# Designing a minibinder against a bacterial DUF2442 domain-containing protein

Target, a bacterial DUF2442 domain-containing protein: MFHEIYTVSDFEVVAPYTLRIRFNDDSVKRIDFWPMLRGELYGPLRDLDFFNQVRLDADAGTLVWPNEADFDPATLHDWDSVGEAMIAMANSWPEPHRHNDASTTQTDLHEQNAIY

Starting minibinder: SKERVKEIREKVKELFEELKEDAKEELGDKVPKPLKAIMEVTEDAVLLEFSAGPSYIGIRIKNPLEYEDIDEILEEIRERFEKKLKLILKQFQ

Predicted starting complex, target first:
């Protein structure tokens, strides 16, 4: 019996925060990542320009963002069955800073820039 | 050679089992499904994968036969595992 190893073979941006992903078994999934984009690692991906810097790392066999964030290809492959549980877990993670929604406050400004 | 690949696989398997326990200890109660871990060793690559909910730790060492000392492979695996685990754990603070 061989190990089950899923890898991402291709992807396409099809809507904001939404990718169509092809795997090594020729299956295809369309995933909206927005609900996952919380916490220290995934929160920065809420910046759409940053999110759109996603690339396929052929060595890792998955999608990678510039801050080294990635997702388990097996989880992406099985998203129809496990995605709801992953989103529920993500709801327990802290939200990132808001950039442009809040009225300007000194606190928001300092947190965005980490001015010394 | 096939004998060298087998030697590498045996040493990597020992480390893999250790890292599985480390991942289970640090992440086991924090993710909604059991931790899955996979290793594969061939002439072309050493591959380790540890699933952690939506995250994972993926380690690939290319051309393991080009390493004269297997301990260099093991050190690289451990270093990359620890770095990625720390990154993932930030999500669970």
């Amino acid at each position: 019996m061989f190990h089950e190893i899923y890898t991402v073979s291709d992807f396409e941006v099809v809507a904001p925060y939404t990718l169509r992903i092809r795997f090594n078994d020729d299956s295809v999934k369309r995933i909206d990542f927005w609900p996952m984009l919380r916490g220290e690692l995934y929160g920065p991906l809420r910046d759409l320009d940053f999110f759109n810097q996603v690339r396929l790392d052929a060595d890792a066999g998955t999608l990678v963002w510039p801050n080294e964030a990635d997702f388990d290809p097996a989880t992406l492959h099985d998203w129809d069955s496990v995605g709801e549980a992953m989103i529920a877990m993500a709801n327990s993670w802290p939200e990132p800073h808001r950039h442009n929604d809040a009225s300007t406050t000194q606190t928001d400004l300092h947190e965005q820039n980490a001015i010394y | 050679s096939k004998e060298r690949v087998k030697e590498i696989r045996e040493k990597v398997k020992e480390l893999f089992e250790e890292l599985k326990e480390d991942a289970k200890e640090e992440l086991g109660d924090k993710v909604p499904k059991p931790l899955k871990a996979i290793m594969e060793v061939t002439e072309d690559a050493v591959l380790l994968e540890f699933s952690a909910g939506p995250s994972y730790i993926g380690i690939r060492i290319k051309n393991p036969l080009e390493y004269e000392d297997i301990d260099e492979i093991l050190e690289e695996i451990r270093e990359r595992f620890e770095k990625k685990l720390k990154l993932i754990l930030k999500q669970f603070q």

Every structure and binding effect described here is a computational prediction, not a measurement.

## The second helix and the edges of the interface

The first variant paired K90I with F92V in the binder's second helix, where K90 lay against target E40 and F92 against target M89 and W93. This form was predicted to grip the target less tightly than its parent (the best design so far, here the starting one). I90 still touched target E40, but V92 had no steady partner. Lost aromatic packing is one possible cause, and removing a positive charge beside a glutamate is another. Neither replacement was kept.

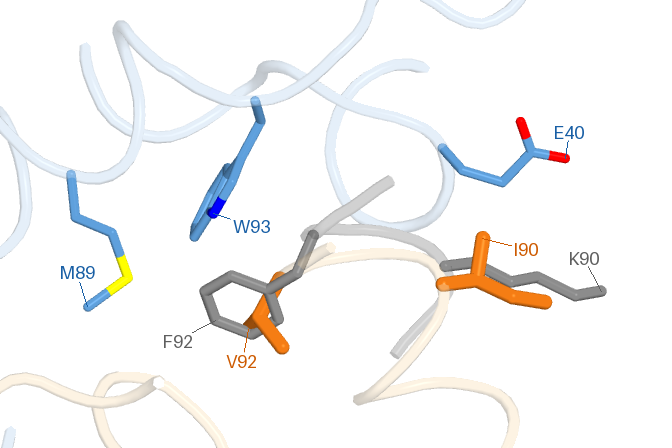
K90I and F92V near target E40, M89 and W93, with old side chains gray, new ones orange and target residues blue. In every panel, a dashed line is a polar contact in that particular model; only those that persist from model to model count as bonds in the text.

K36R changed a first-strand lysine that had no lasting contact with the target. With it in place, modelled binding was about the same as the parent's. R36 formed a salt bridge with target D72, but binder E49 also came close to that aspartate, and binder F92 lost its contacts. These effects may have cancelled, and the parent stayed.

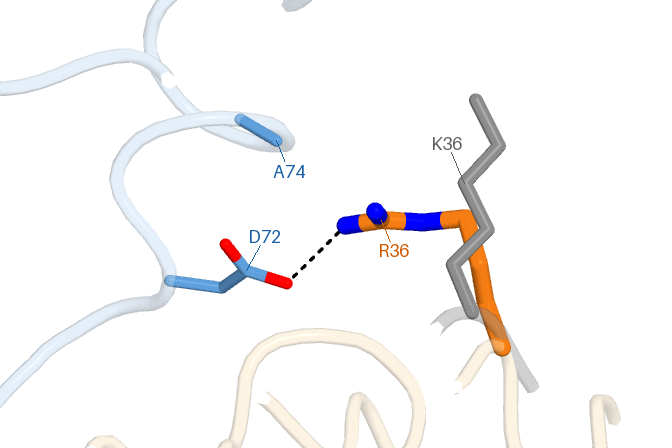
K36R with target D72 and A74.

Next came K33N, at a loop lysine that only grazed target M86. It made no real difference to predicted binding and was set aside. The asparagine grazed the same methionine, so exchanging one polar side chain for another apparently offered it nothing new.

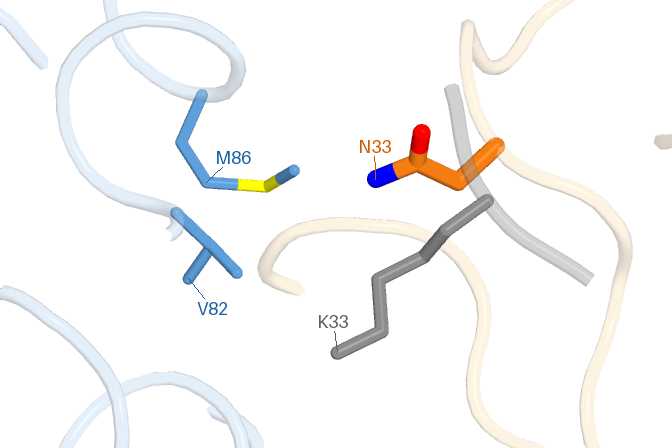
K33N with target V82 and M86.

K62R altered a third-strand lysine that formed a salt bridge with target D59. Computed affinity stood about level with the parent's. Arginine kept the charge and the bridge, which probably explains the tie, although binder R60 stopped touching that aspartate. The lysine stayed.

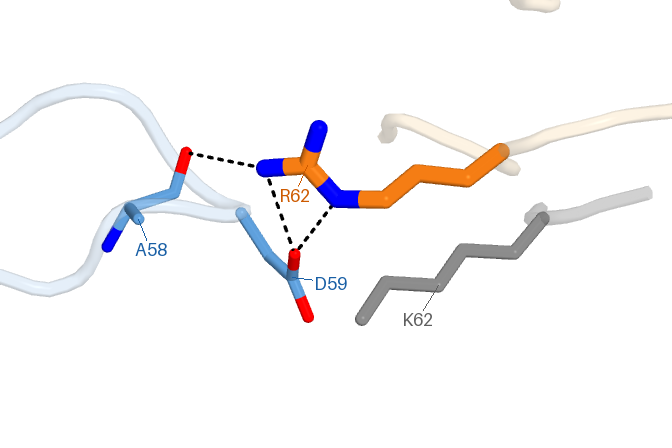
K62R with target A58 and D59.

## The central loop and the surface around target Y42

P54F replaced a loop proline nestled among target M36, F71, M86, M89 and W93, its backbone hydrogen-bonded to that of target D72. Predicted recognition of the target was poorer than in the parent. Phenylalanine retained all those contacts and also reached target Y42, T75 and A90, so the contacts alone do not explain the decline. The ring may have crowded the site, or the loop may have missed proline's rigidity. Proline was retained.

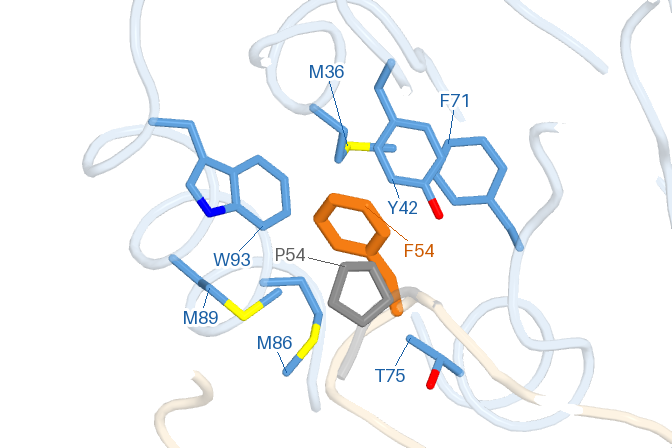
P54F among target M36, Y42, F71, T75, M86, M89 and W93.

One position along, in the third strand, S55L replaced a serine that hydrogen-bonded to target Y42. The prediction put this variant far ahead of the parent. Leucine rested against the tyrosine instead, and binder V31 came into contact with target M89. A small polar side chain often gains little by trading water for a hydrogen-bonding partner, so covering the aromatic ring with a nonpolar one was probably worth more. S55L became part of the parent.

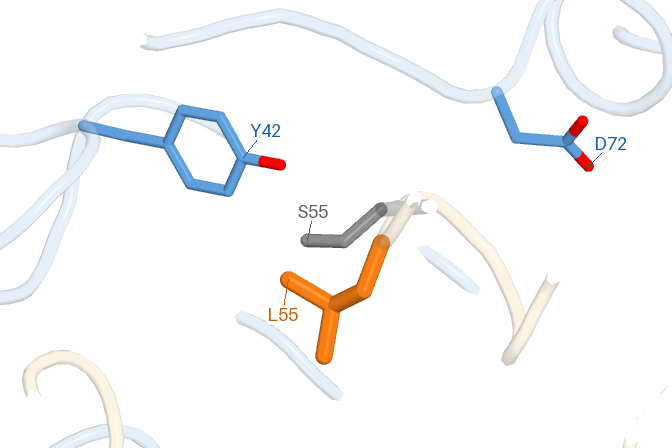
S55L with target Y42 and D72.

L87Y and Q91Y came together in the second helix. L87 touched target L41 and E68, while Q91 hydrogen-bonded to the backbone of target R38, E40 and L41 and lay against G39, L41, Y42 and W93. The double-tyrosine form was predicted to hold the target far less tightly, and was dropped.

The binder shifted on the target. Y87 added a hydrogen bond to the backbone of target N67, but Y91 merely leaned on target E40 and L41. A glutamine amide can both donate and accept hydrogen bonds in a compact space, and losing that fit is a plausible cause, though neither replacement was tried alone.

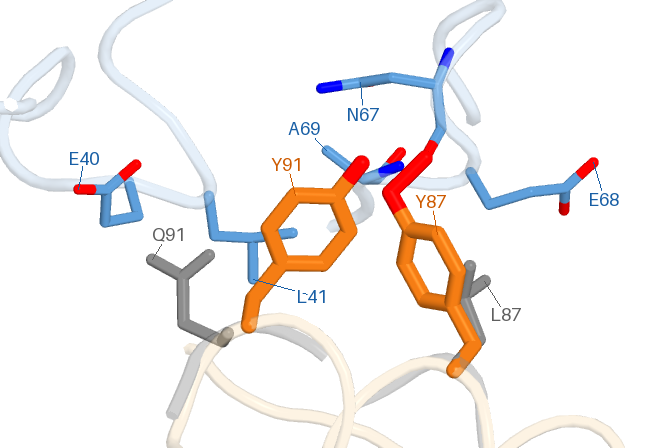
L87Y and Q91Y with target E40, L41, N67, E68 and A69, the old binder laid onto the new pose.

## The first helix, the first strand and the loops

D29K reversed a charge in the first helix, at a position with no steady target partner. With it in place, expected binding was about the same as the parent's. The lysine found no partner either, presumably being too far away, and the parent was unchanged.

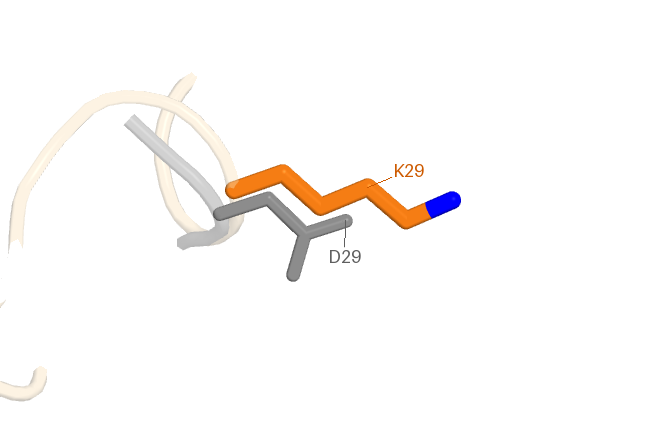
D29K, with no target residue close enough to be drawn.

Then came E40V, at a binder first-strand glutamate that just brushed target I5. It left predicted binding essentially unchanged and was not kept. Valine suits an isoleucine neighbour chemically, but it too only brushed it, probably burying too little surface to matter.

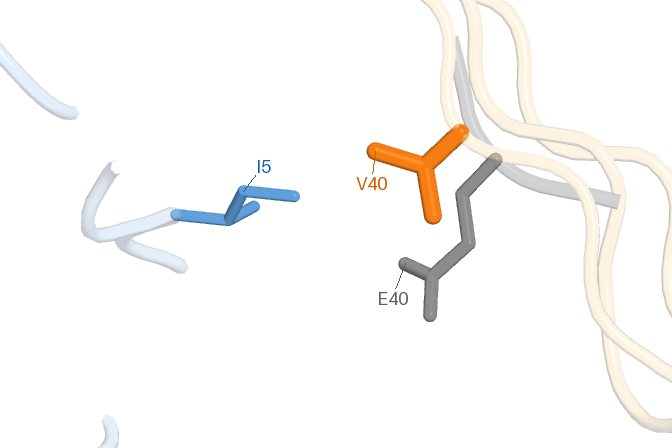
Binder E40V with target I5.

K33F returned to the loop lysine at the fringe of target M86. Predicted affinity stood above the parent's. The phenylalanine settled against target A85, M86 and M89, although binder S51 lost its hydrogen bond to target D72 and binder F92 left target W93. Flexible methionines pack well around aromatic rings, so this helical patch likely rewarded a broad nonpolar face that neither lysine nor asparagine supplied. K33F was carried forward alongside S55L.

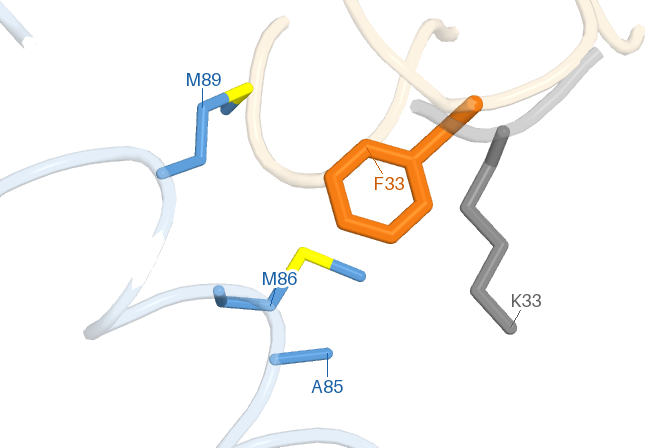
K33F with target A85, M86 and M89.

E26Q neutralized a first-helix glutamate that lay outside the interface. Modelled recognition was about equal to the parent's. The glutamine also stayed clear of the target and no other contacts changed, consistent with a position that contributes little. It was not kept.

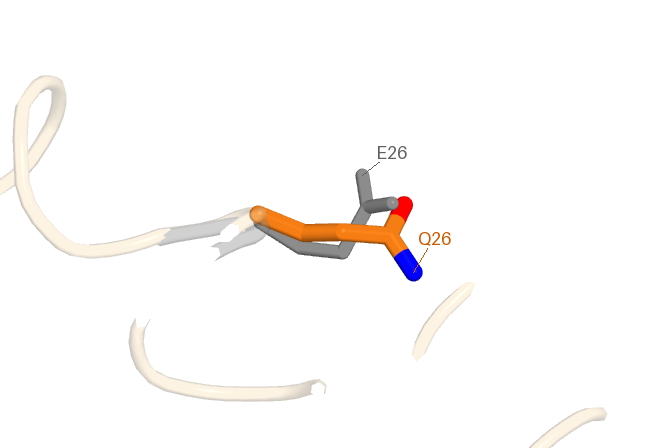
E26Q, with no target residue near enough to show.

V31M and G53H changed two binder loops at once. V31 touched target M89, and the backbone of G53 hydrogen-bonded to target T75. This variant came out far behind the parent in the prediction and was discarded.

M31 still touched target M89, and H53 contacted target A74, T75 and M86, with a hydrogen bond to the threonine. However, binder F33 lost target M89 and picked up V82. Added bulk may have displaced that ring, or the central loop may need a backbone shape that glycine adopts most easily. The two replacements cannot be separated here.

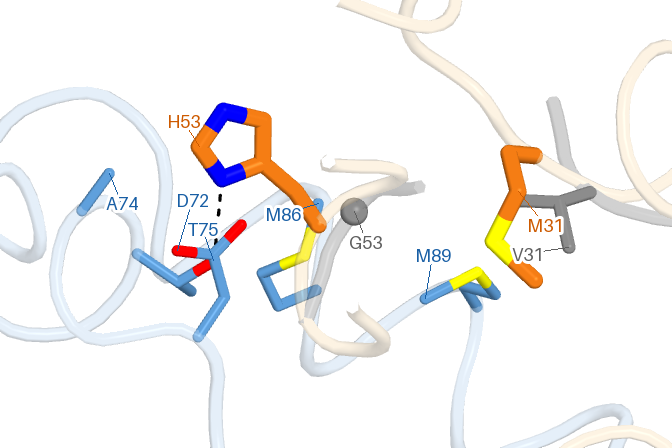
V31M and G53H with target D72, A74, T75, M86 and M89.

## The sheet face and its surroundings

Y56K replaced a third-strand tyrosine that hydrogen-bonded to the backbone of target A60 and fitted against A60, T62, F71, D72 and P73. The lysine form was predicted to grip far less tightly. K56 still reached target T62, D72 and P73, but lost A60, F71 and the hydrogen bond. A flexible, charged chain probably could not stand in for a flat ring with a polar tip. Tyrosine stayed.

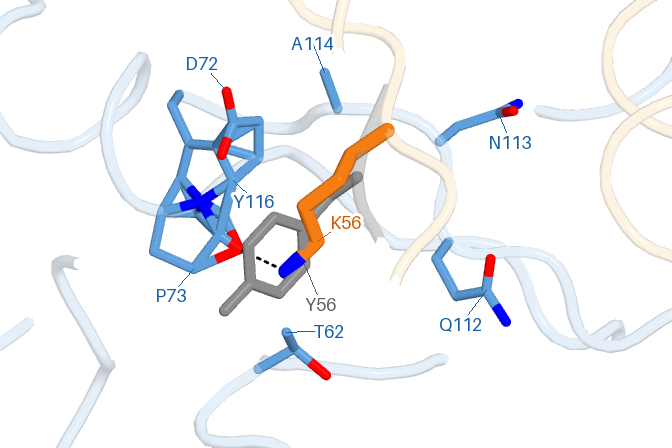
Y56K with nearby target residues, including T62, D72 and P73.

D29K reappeared together with E49R. D29 had no steady target contact, and E49, in the second strand, only skimmed target I5 and Y6. With both in place, predicted binding was stronger than the parent's.

K29 remained out of contact, whereas R49 lay along target I5 and hydrogen-bonded to T7 and the backbone of Y6. Binder R60 also gained a salt bridge with target D59. Since D29K alone had been neutral in an earlier parent, E49R probably supplied the gain, its long stem providing packing and its guanidinium group donating hydrogen bonds. Both were carried forward.

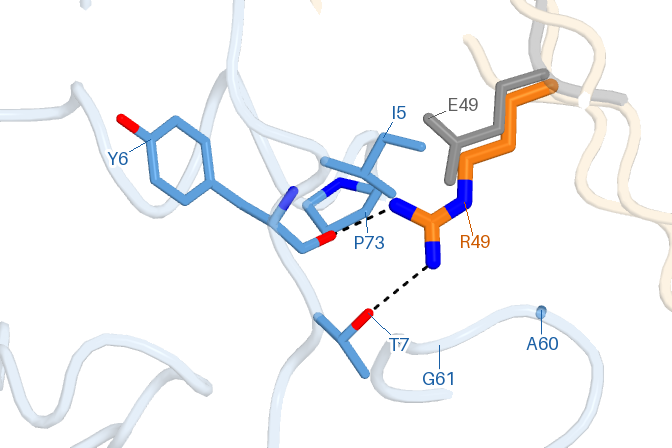
E49R with target I5, Y6, T7, A60, G61 and P73.

The next pair was R49E and R80Q. R49 held the contacts just described, and R80, in the second helix, formed a salt bridge with target D59. The pair hurt predicted binding and was not kept. E49 scarcely reached target I5, Q80 had no steady partner, and binder Y56 lost its hold on target A60. The loss of the R49 contacts is a likely contributor, though this variant alone could not rule out the missing bridge.

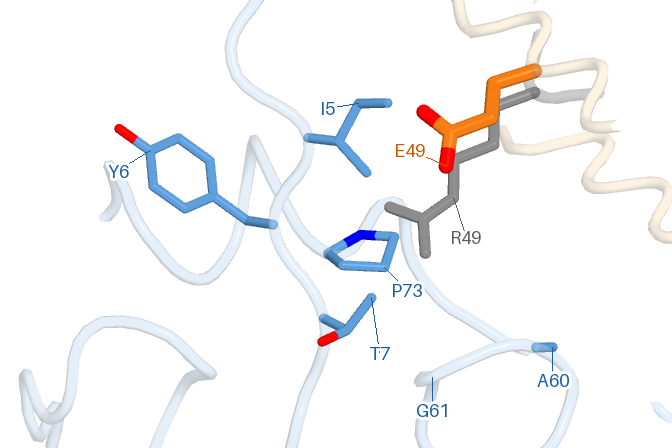
R49E with target I5, Y6, T7, A60, G61 and P73.

R60Y and K84S each replaced a salt-bridging residue: third-strand R60 paired with target D59, and second-helix K84 with target D70. Computed affinity fell below that of the parent, which stayed. Y60 rested against target D59 and A60 without a charge to offer, and S84 made no lasting contact. Binder R49 also moved from target I5 and T7 toward A60 and P73, and binder G53 lost its hydrogen bond. Weaker charge pairing and this rearrangement may both have mattered.

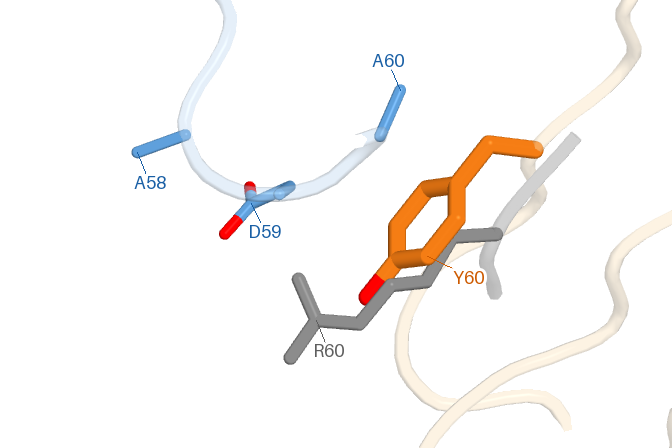
R60Y with target A58, D59 and A60.

V31T was combined with D71E. In this parent, loop residue V31 only lightly touched target M89, and second-helix D71 had no steady partner. Predicted recognition was about equal to the parent's. T31 sat more firmly against the methionine, while E71 stayed out of contact. Threonine is close to valine in shape and glutamate preserves the charge, so probably little was disturbed. Neither was kept.

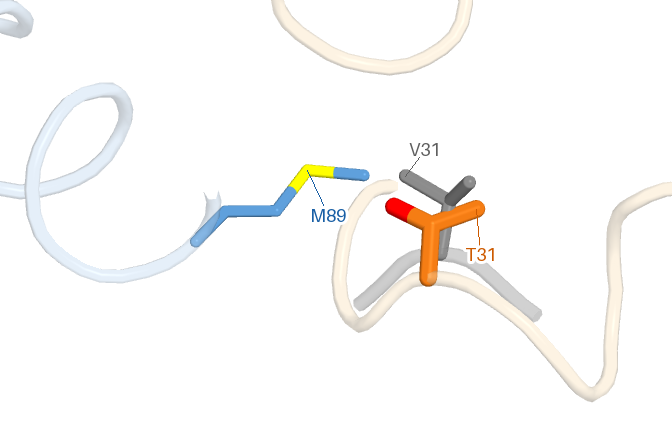
V31T with target M89.

Y56R was paired with I77L. Y56 still occupied its site between target A60, T62, F71, D72 and P73, while second-helix I77 made no steady target contact. The prediction placed this variant far behind the parent, and it was dropped.

R56 gained a salt bridge with target D70 but lost A60 and P73, and binder L47 and R49 both let go of target I5. L77 remained off the interface. An effect of I77L on the fold cannot be excluded, but the resemblance to Y56K suggests that a positive charge does not make up for the tyrosine.

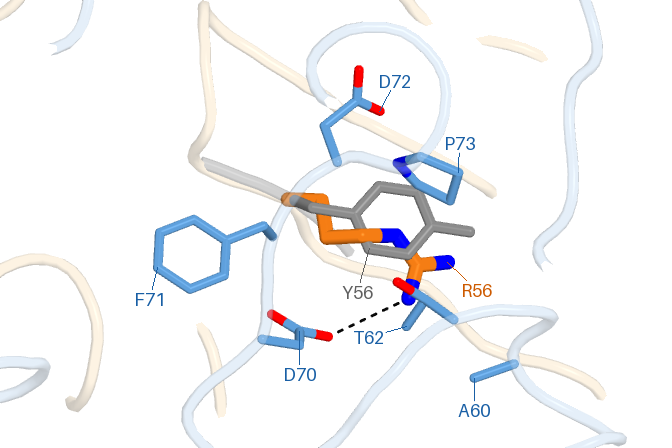
Y56R with target A60, T62, D70, F71, D72 and P73.

R80F replaced the second-helix arginine that bridged to target D59. This form was predicted to grip about as tightly as the parent, and was not adopted. F80 had no steady target contact, while binder K84 gained a hydrogen bond to the backbone of target E68. The bridge seemed dispensable, perhaps because binder R60 already paired with the same aspartate. That also points to R49E as the likelier cause of the decline seen with R49E and R80Q.

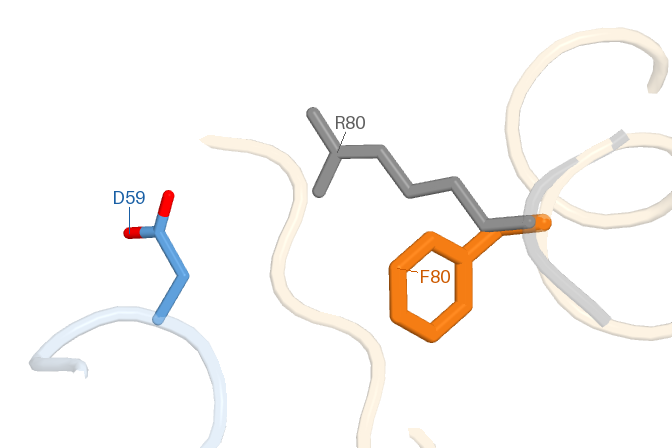
R80F with target D59.

## The whole interface

The best design carried D29K, K33F, E49R and S55L. It was predicted to bind far better than the starting design, with a confidently modelled interface.

Final minibinder: SKERVKEIREKVKELFEELKEDAKEELGKKVPFPLKAIMEVTEDAVLLRFSAGPLYIGIRIKNPLEYEDIDEILEEIRERFEKKLKLILKQFQ

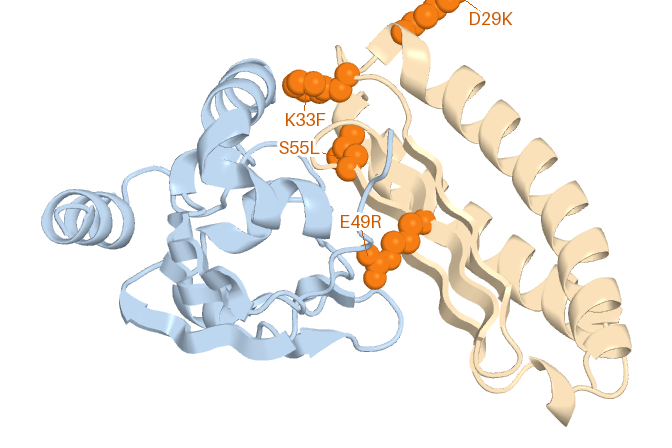
The final complex, with the target pale blue, the binder pale orange and side chains that differ from the start as orange spheres.

The predictions favor nonpolar side chains that properly reach the target's hydrophobic patches: leucine at binder position 55 against target Y42, and phenylalanine at 33 against target A85, M86 and M89. They favor tyrosine at 56, which combines ring packing with a hydrogen bond to the target backbone, and proline over a bulky aromatic at 54.

On the less certain evidence of paired replacements, they also favor arginine at 49 along target I5 to T7, glycine at 53, and glutamine at 91 against the backbone of the target's R38 to L41 loop. Positive charges at 60 and 84, facing target D59 and D70, appear worth keeping too.

They disfavor extra bulk in the central loop, tyrosines at 87 and 91 together, and a basic side chain at 56. Replacements away from the interface offered little on their own. Extra contacts or a new salt bridge did not guarantee better predicted binding, so each gain should be weighed against what the neighbouring residues give up.